Student: Which surface does the nanobody cover on this putative bacteriocin transport accessory protein from Ignavigranum ruoffiae?

Tutor: The modelled site spans loops and neighboring helices, mixing hydrophobic, polar and acidic side chains. Every structure and change in binding here is computed, not measured.

Student: The target sequence is: MKKSNKIILLLIALSMLVISNQSQYHLIDDVYASSSAEDIDKIVEIDDKLKFKDMDKNEKEKLYKEYDKITSSSKDKRIATDYSQVKEIESENDYNQLIEKSKKEPVIIYLGFNECPFCKSFIPKLNHLANEYDVELNYYNTNKRIDDSNYLDVIKFFDIETVPHAFVIKDEKIITKLNEESTMNDMETFLVDFNKLDK

The starting nanobody, our first template, is: EVKLVESGGGLVQPGGSLRLSCAASGSGFFPGTMGWYRQTPGKQRDLVADINTAGRTNYGDSVKGRFTISRDNTKNTVYLQMNSLKPEDTAVYYCYGKNLKGFDYWGQGTQVTVSS

Here is the predicted structure of the unmutated complex.
Amino acid sequence: MKKSNKIILLLIALSMLVISNQSQYHLIDDVYASSSAEDIDKIVEIDDKLKFKDMDKNEKEKLYKEYDKITSSSKDKRIATDYSQVKEIESENDYNQLIEKSKKEPVIIYLGFNECPFCKSFIPKLNHLANEYDVELNYYNTNKRIDDSNYLDVIKFFDIETVPHAFVIKDEKIITKLNEESTMNDMETFLVDFNKLDK
Amino acid sequence: EVKLVESGGGLVQPGGSLRLSCAASGSGFFPGTMGWYRQTPGKQRDLVADINTAGRTNYGDSVKGRFTISRDNTKNTVYLQMNSLKPEDTAVYYCYGKNLKGFDYWGQGTQVTVSS
């Protein structure tokens, strides 16, 4: 009776711990999902007049942390070609010429597709900084390019399983890269280092 | 890592309908082809349907006109609407995915049984 009551109380307590942990996980997850889902899945809006490279370091890092919370923009209707620094690669030949150009000067290739929610949070951040650093972003749309005869070779060269990614290419080699987990500090470093490469 | 999780299988009478779903999870988006294969005992897995992230579809000949595949890229989920089910559709249905690098991923499978 006493051992049976302890087992029942332990199972009720474990169920309450599981329910409480699940309810606390749901409440924490709902609170974090409500505030983090709003923060995680939100349209990225950066004032075109905002200049991060001229900003106080502490103020910049504070703003970067706010933008870094946004990792998905599922409701954003904009696509990568709506951004000023983005130039779409429109053919297999355009891609091949860009890789050949990399023998003379470094280039950036951004890989994504128009409907990708992670791409839609990634590209507004990278483009804003690319505009500040006067850097062109060459856009490889994996959905539009999927029928190119070199498509699998391109994917194999970049060694990617998912999008978004961005790569600095020089002399037909990958120098640095970004992915969907990259922070605004990572993006800034990526662009600063790109501009330091001999052109 | 990509992980595929199926749901929606079961027992249904001939002429009935089922809807399968498969969610891909993992870091980033899974921009490859997703779809469904099926297997009966003693046979190879056969393509039922697949769809890429651009919405391009392929169907096995035996299911054309009866089955419809669709994809929600925002949820990284593929759906198979199976109508006018026949006893010959009885199989284990495997969610299938191919990532950008061409690596195949398989779900655990879900049983579909069409029997009176």

Numbering runs sequentially along each chain. What does Lys101→Ser do in the binder's CDR3?

Tutor: It is predicted to destabilize the complex. It removes a positive charge, but neither the starting design nor this variant docks reliably, so no contact can be blamed.

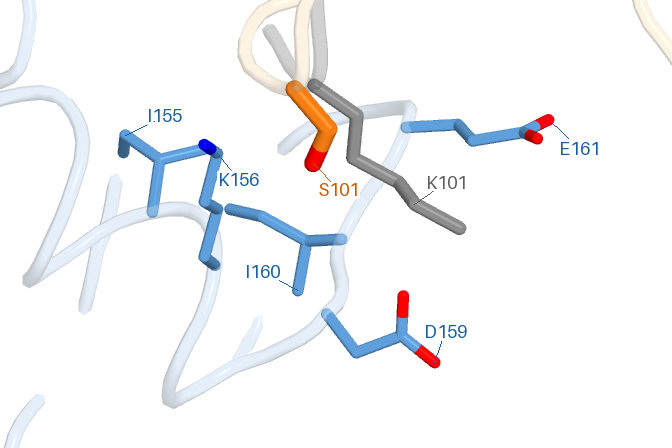
Lys101→Ser near the target's Asp159 and Glu161, with the old side chain gray, the new one orange and target residues blue. Only one of the repeated predictions is pictured each time, with dashes for its possible hydrogen bonds; the discussion ignores those that don't recur across predictions.

Student: And Phe29→Ile, in CDR1?

Tutor: This too is predicted to destabilize the complex. An aromatic ring becomes a smaller, branched hydrophobe, with the binder's placement still uncertain.

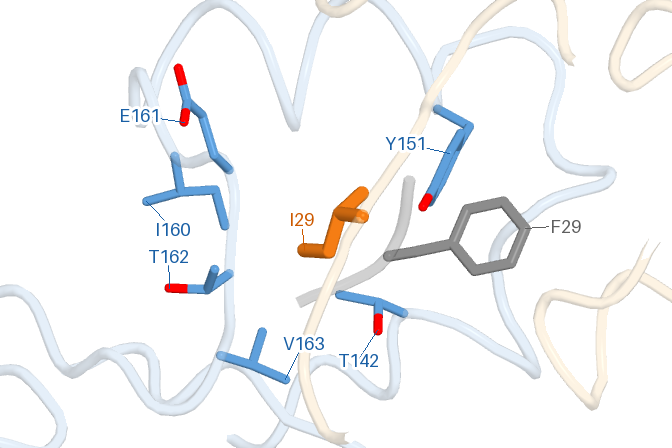
Phe29→Ile near the target's Tyr151 and Thr162, with the old binder overlaid on the new pose.

Student: What about Thr53→Ile, in CDR2?

Tutor: A less stable complex is predicted. Isoleucine gives up threonine's hydroxyl, though no trustworthy pose shows whether that matters.

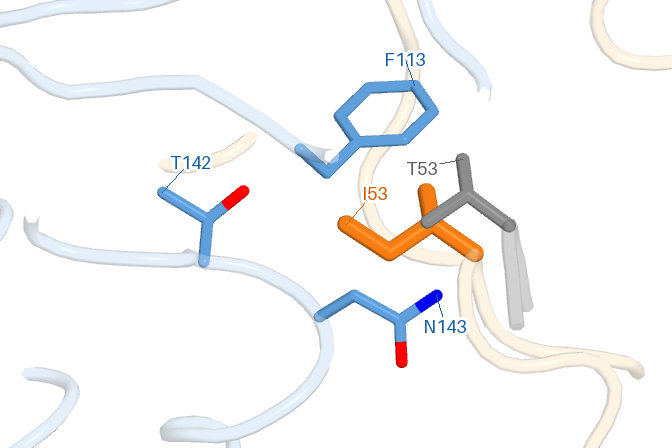
Thr53→Ile near the target's Phe113 and Asn143.

Student: How does Phe29→Ile + Arg56→Tyr + Asn99→Arg fare?

Tutor: The set is predicted to destabilize the complex. It alters every CDR and moves a positive charge from CDR2 to CDR3, without settling the docking.

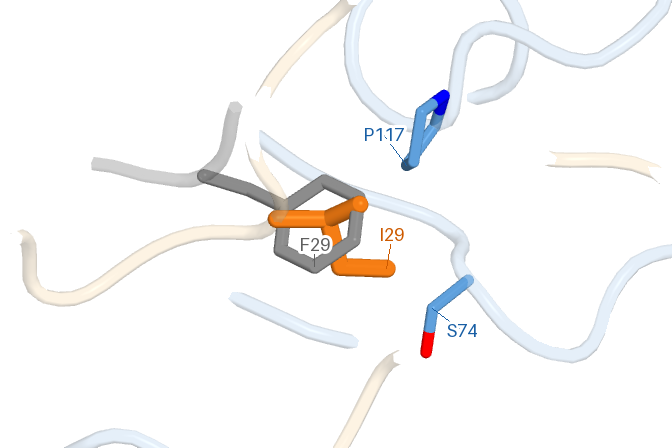
Phe29→Ile near the target's Ser74 and Pro117, with the old binder overlaid on the new pose.

Student: And Gly28→Phe + Phe29→Asp + Phe103→Leu?

Tutor: Destabilization is predicted. CDR1 shifts its ring and gains an acid, while CDR3 loses a ring. No dependable interface explains the result.

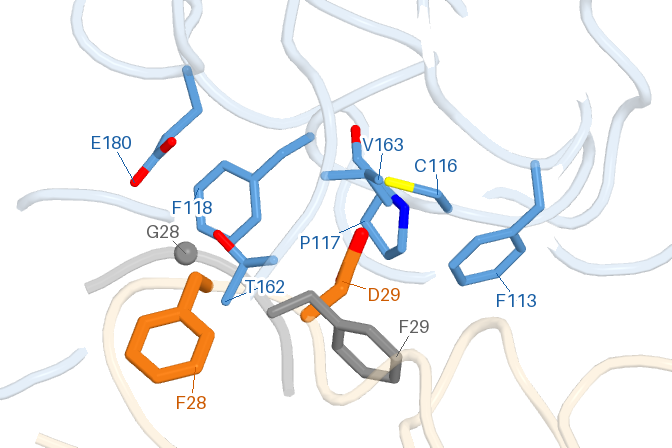
Gly28→Phe and Phe29→Asp near the target's Phe113, Phe118 and Glu180.

Student: What does Arg56→Leu do?

Tutor: Trading this CDR2 charge for a hydrophobe is predicted to destabilize the complex. The pose remains unresolved, leaving the cause open.

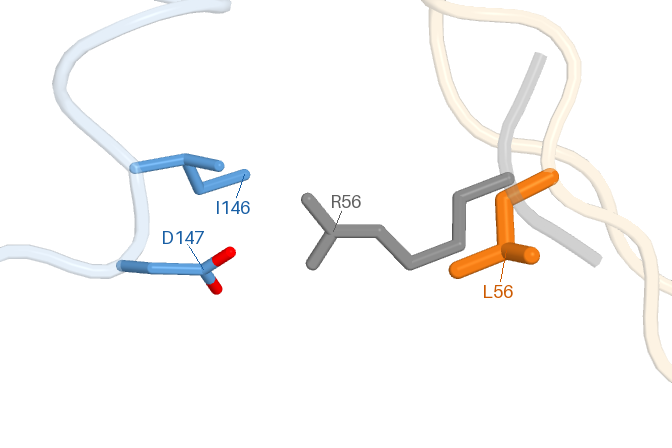
Arg56→Leu near the target's Ile146 and Asp147.

Student: And Ser27→Trp + Gly28→Pro + Asn99→Leu?

Tutor: They are predicted to destabilize the complex. CDR1 becomes bulkier and stiffer and CDR3 less polar, with no convincing pose. The starting design remains the template.

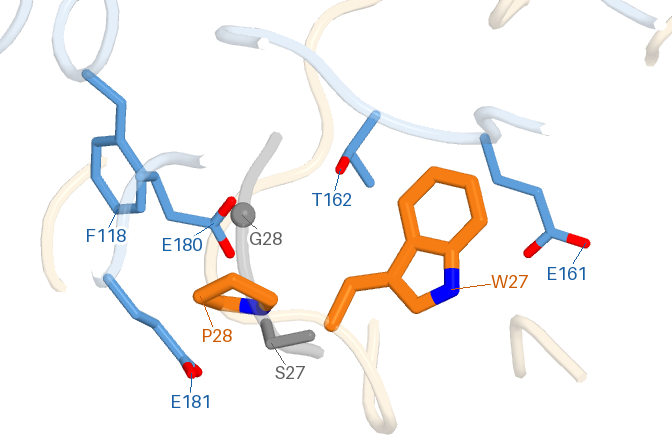
Ser27→Trp and Gly28→Pro near the target's Phe118, Glu180 and Glu181.

Student: What about Gly28→Arg + Phe29→Ile + Gly32→Phe?

Tutor: These CDR1 edits are predicted to stabilize the complex greatly, and a well-defined pose appears. The binder's Arg28 lies against the target's Thr71, Phe118, Glu180 and Glu181, hydrogen-bonding to Glu180's backbone. Ile29 touches the target's Thr162, and Phe32 its Ile146.

Replacing glycines plausibly adds packing and restrains the loop, but this variant cannot apportion credit, and Phe29→Ile alone was unfavorable. All three edits enter the template.

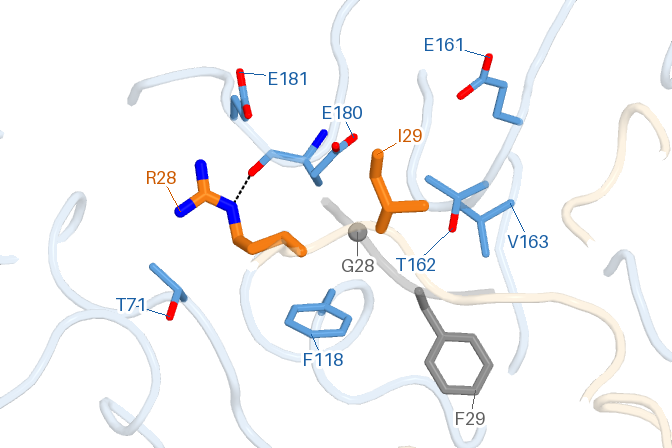
Gly28→Arg and Phe29→Ile near the target's Phe118, Thr162 and Glu180.

Student: What does Phe30→Ile do in that same loop?

Tutor: It is predicted to stabilize the complex by another large step. Phe30 rested on the target's Phe113, Pro117 and Phe118. Ile30 gives up Pro117 but keeps both rings and the backbone hydrogen bond to the target's Thr162. Elsewhere, the binder's Asn99 gains a hydrogen bond to the target's Glu161.

Perhaps the smaller hydrophobe fits the aromatic patch better and lets CDR3 settle. Ile30 joins the template.

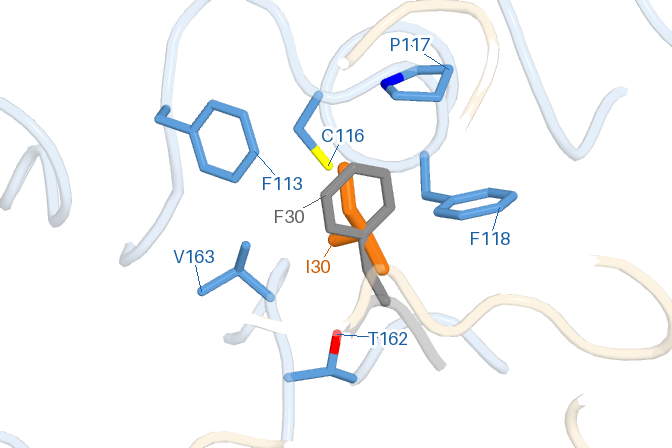
Phe30→Ile near the target's Phe113, Pro117 and Phe118.

Student: And Ala54→Pro, in CDR2?

Tutor: Predicted stability is essentially unchanged. Both residues nestle against the target's Asn143 and Ile146, but proline, lacking a backbone NH, loses alanine's hydrogen bond to Asn143. Its packing or rigidity may compensate. The template keeps alanine.

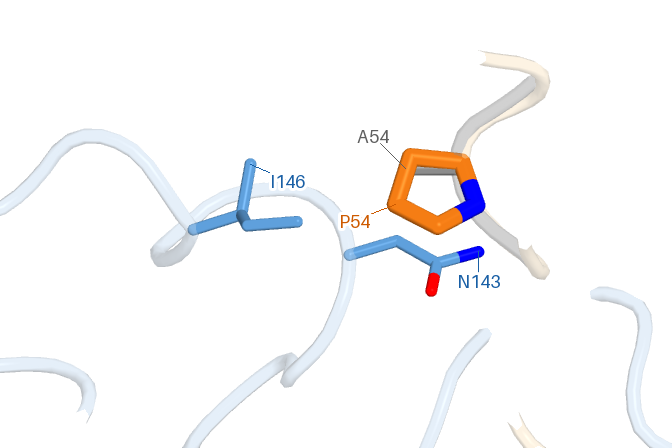
Ala54→Pro beside the target's Asn143 and Ile146.

Student: How does Arg28→Pro fare?

Tutor: It is predicted to destabilize the complex severely. Proline still touches the target's Phe118 and Glu180, but loses Thr71, Glu181 and the hydrogen bond to Glu180's backbone. The binder's Ile30 picks up the target's Pro117, while Asn99 loses its bond to Glu161. Arginine's reach and charge probably suit this acidic corner.

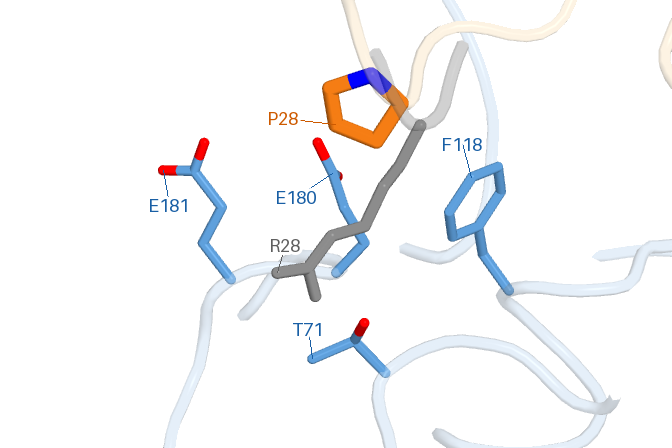
Arg28→Pro near the target's Thr71, Phe118, Glu180 and Glu181.

Student: What about Ala54→Gly?

Tutor: The edit is predicted to destabilize the complex. Glycine retains the backbone hydrogen bond to the target's Asn143 but stops packing against Asn143 and Ile146. Taken with the proline result, this suggests that filling the space matters more than that bond.

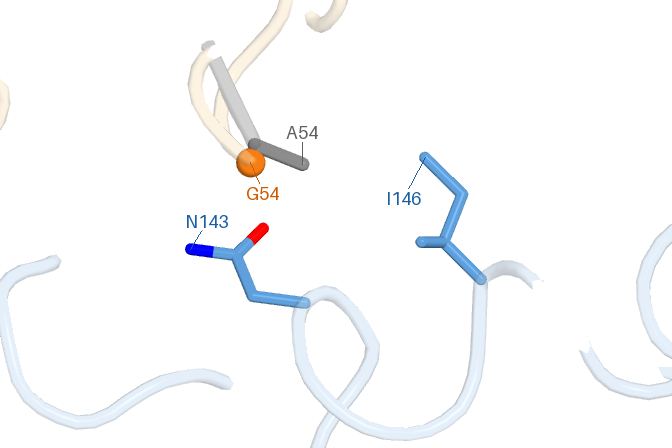
Ala54→Gly beside the target's Asn143 and Ile146.

Student: And Arg28→Lys + Asn99→His + Leu100→His?

Tutor: Together they are predicted to destabilize the complex sharply, leaving no reliable pose. In the template, the binder's Leu100 sits against the target's Ile155, Ile160, Glu161 and Thr162, with a backbone-to-backbone hydrogen bond to Glu161. Polar histidine may suit that spot poorly. However, Asn99's bond and Arg28's contacts are also at stake, so lysine cannot be judged separately.

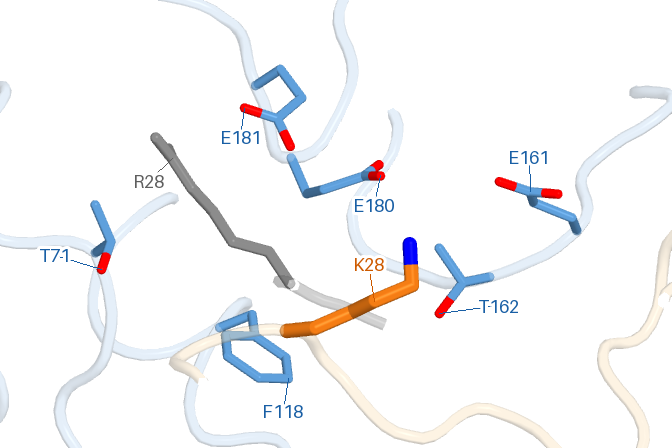
Arg28→Lys near the target's Phe118, Glu180 and Glu181, with the variant overlaid on the template's pose.

Student: What happens with Arg28→Gly?

Tutor: A large destabilization is predicted. Glycine only grazes the target's Phe118, Thr162 and Glu180, without arginine's hydrogen bond, and the binder's framework Asn73 loses contact with the target's Glu115. Because this undoes just one of the earlier CDR1 edits, it shows that the modelled interface depends heavily on Arg28.

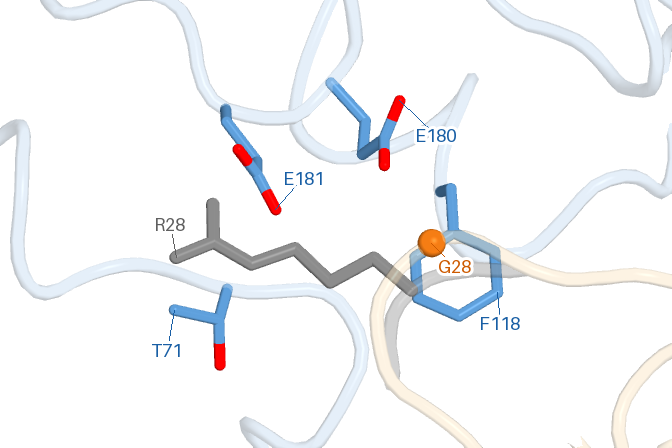
Arg28→Gly near the target's Thr71, Phe118, Glu180 and Glu181.

Student: And Arg28→Tyr + Ala54→Phe + Leu100→Ile?

Tutor: This combination is predicted to destabilize the complex greatly, and the docking becomes uncertain. Tyrosine removes the charge beside the target's Glu180 and Glu181, phenylalanine might crowd its Asn143 and Ile146, and isoleucine changes the shape presented to its Ile155 and Ile160. Any of these could contribute.

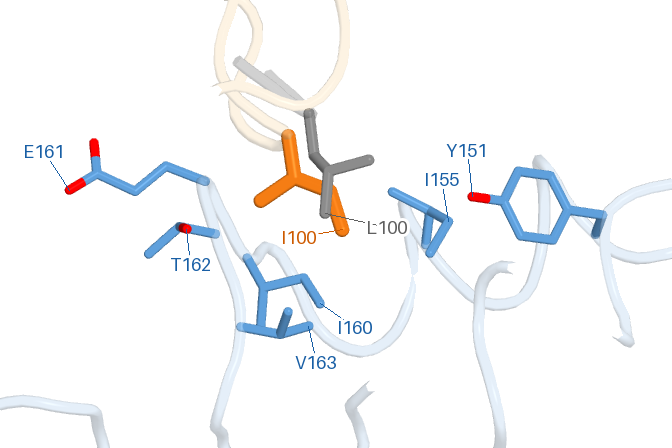
Leu100→Ile near the target's Ile155 and Ile160, with the variant overlaid on the template's pose.

Student: What about Arg56→Asn + Asn99→His + Leu100→Ile?

Tutor: The complex is predicted to be far less stable, with no clear pose despite an intact CDR1. The binder's Arg56 forms a salt bridge with the target's Asp147, which neutral asparagine cannot reproduce. The CDR3 edits may also disturb the hydrogen bonds to the target's Glu161, but the effects cannot be separated.

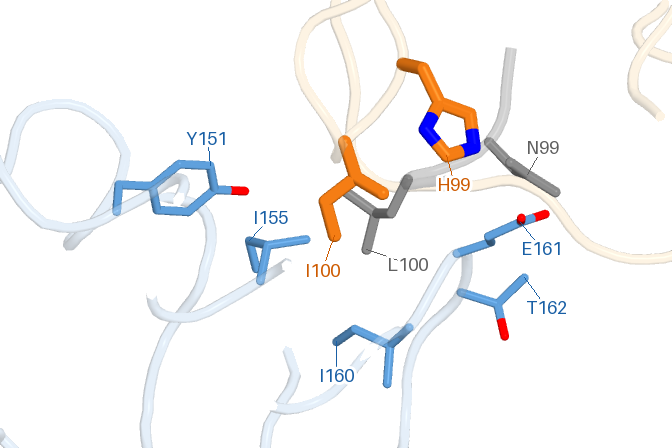
Asn99→His and Leu100→Ile near the target's Ile155, Ile160 and Glu161.

Student: And Phe32→Leu + Arg56→Asn + Leu100→Pro?

Tutor: These are predicted to destabilize the complex strongly, and the pose is no longer dependable. They remove the ring against the target's Ile146 and the charge facing its Asp147. Proline also cannot donate a backbone hydrogen bond, which may upset the pairing with the target's Glu161. No single culprit is established.

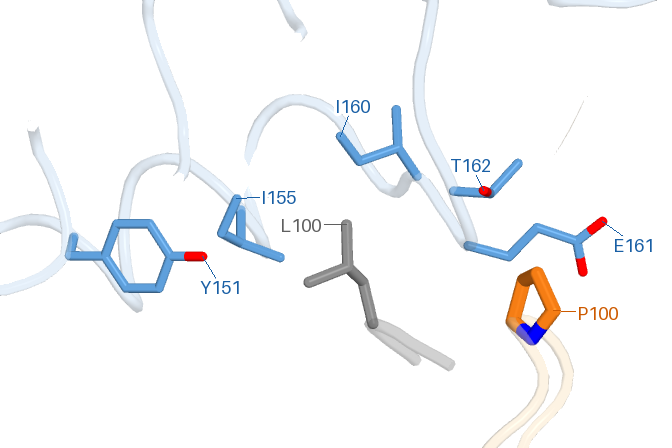
Leu100→Pro near the target's Ile160 and Glu161, with the variant overlaid on the template's pose.

Student: How does Arg28→Pro + Ile29→Val + Ala54→Asp fare?

Tutor: A steep loss of stability is predicted, without a credible pose. Arg28→Pro was already costly alone. Valine shortens the side chain touching the target's Thr162, and aspartate puts a charge against its Ile146, but their added effects are unknown.

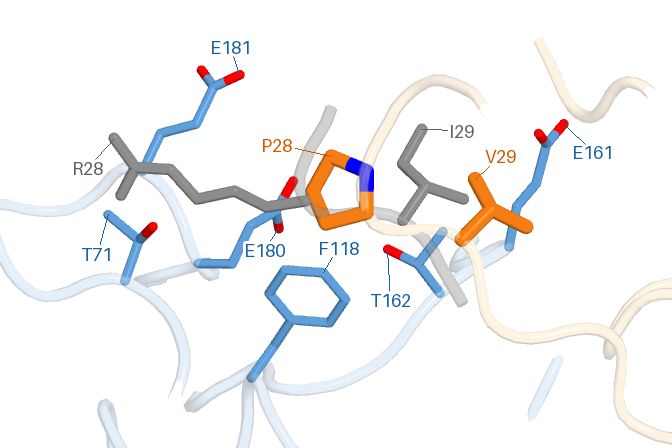
Arg28→Pro and Ile29→Val near the target's Phe118, Thr162 and Glu180.

Student: Which design is best overall?

Tutor: The template carrying Gly28→Arg + Phe29→Ile + Phe30→Ile + Gly32→Phe. It is predicted to form a far more stable complex than the start, with a well-defined interface.

Its sequence is: EVKLVESGGGLVQPGGSLRLSCAASGSRIIPFTMGWYRQTPGKQRDLVADINTAGRTNYGDSVKGRFTISRDNTKNTVYLQMNSLKPEDTAVYYCYGKNLKGFDYWGQGTQVTVSS

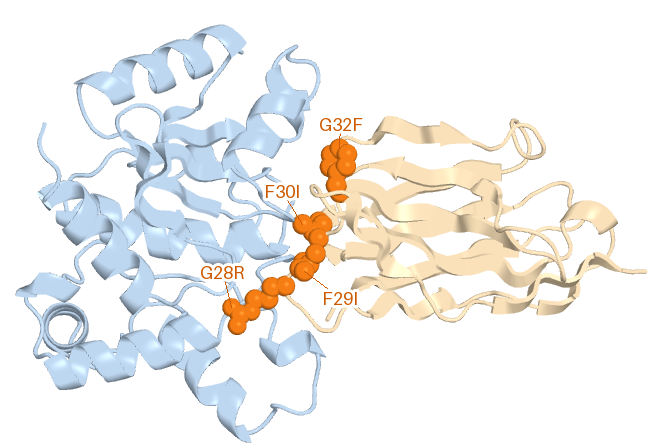
The whole final complex, with the target pale blue, the binder pale orange and side chains differing from the start as orange spheres.

Student: So what does this target want from a binder?

Tutor: The predictions favor arginine at binder position 28, reaching the target's Phe118, Glu180 and Glu181, and isoleucine over phenylalanine at 30, against its Phe113 and Phe118. At 54 they favor a compact side chain, alanine or proline, against the target's Asn143 and Ile146.

Other modelled contacts are less directly tested. The binder's Ile29, Phe32 and Leu100 supply hydrophobic packing, and Thr53 and Asn99 hydrogen-bond to the target's Asn143 and Glu161, respectively. The binder's Arg56 and Lys101 form salt bridges with the target's Asp147 and Asp159.

The predictions argue against glycine or proline at 28 and glycine at 54. They also suggest caution at Leu100, since every variant replacing it loses its defined pose, though always alongside other edits.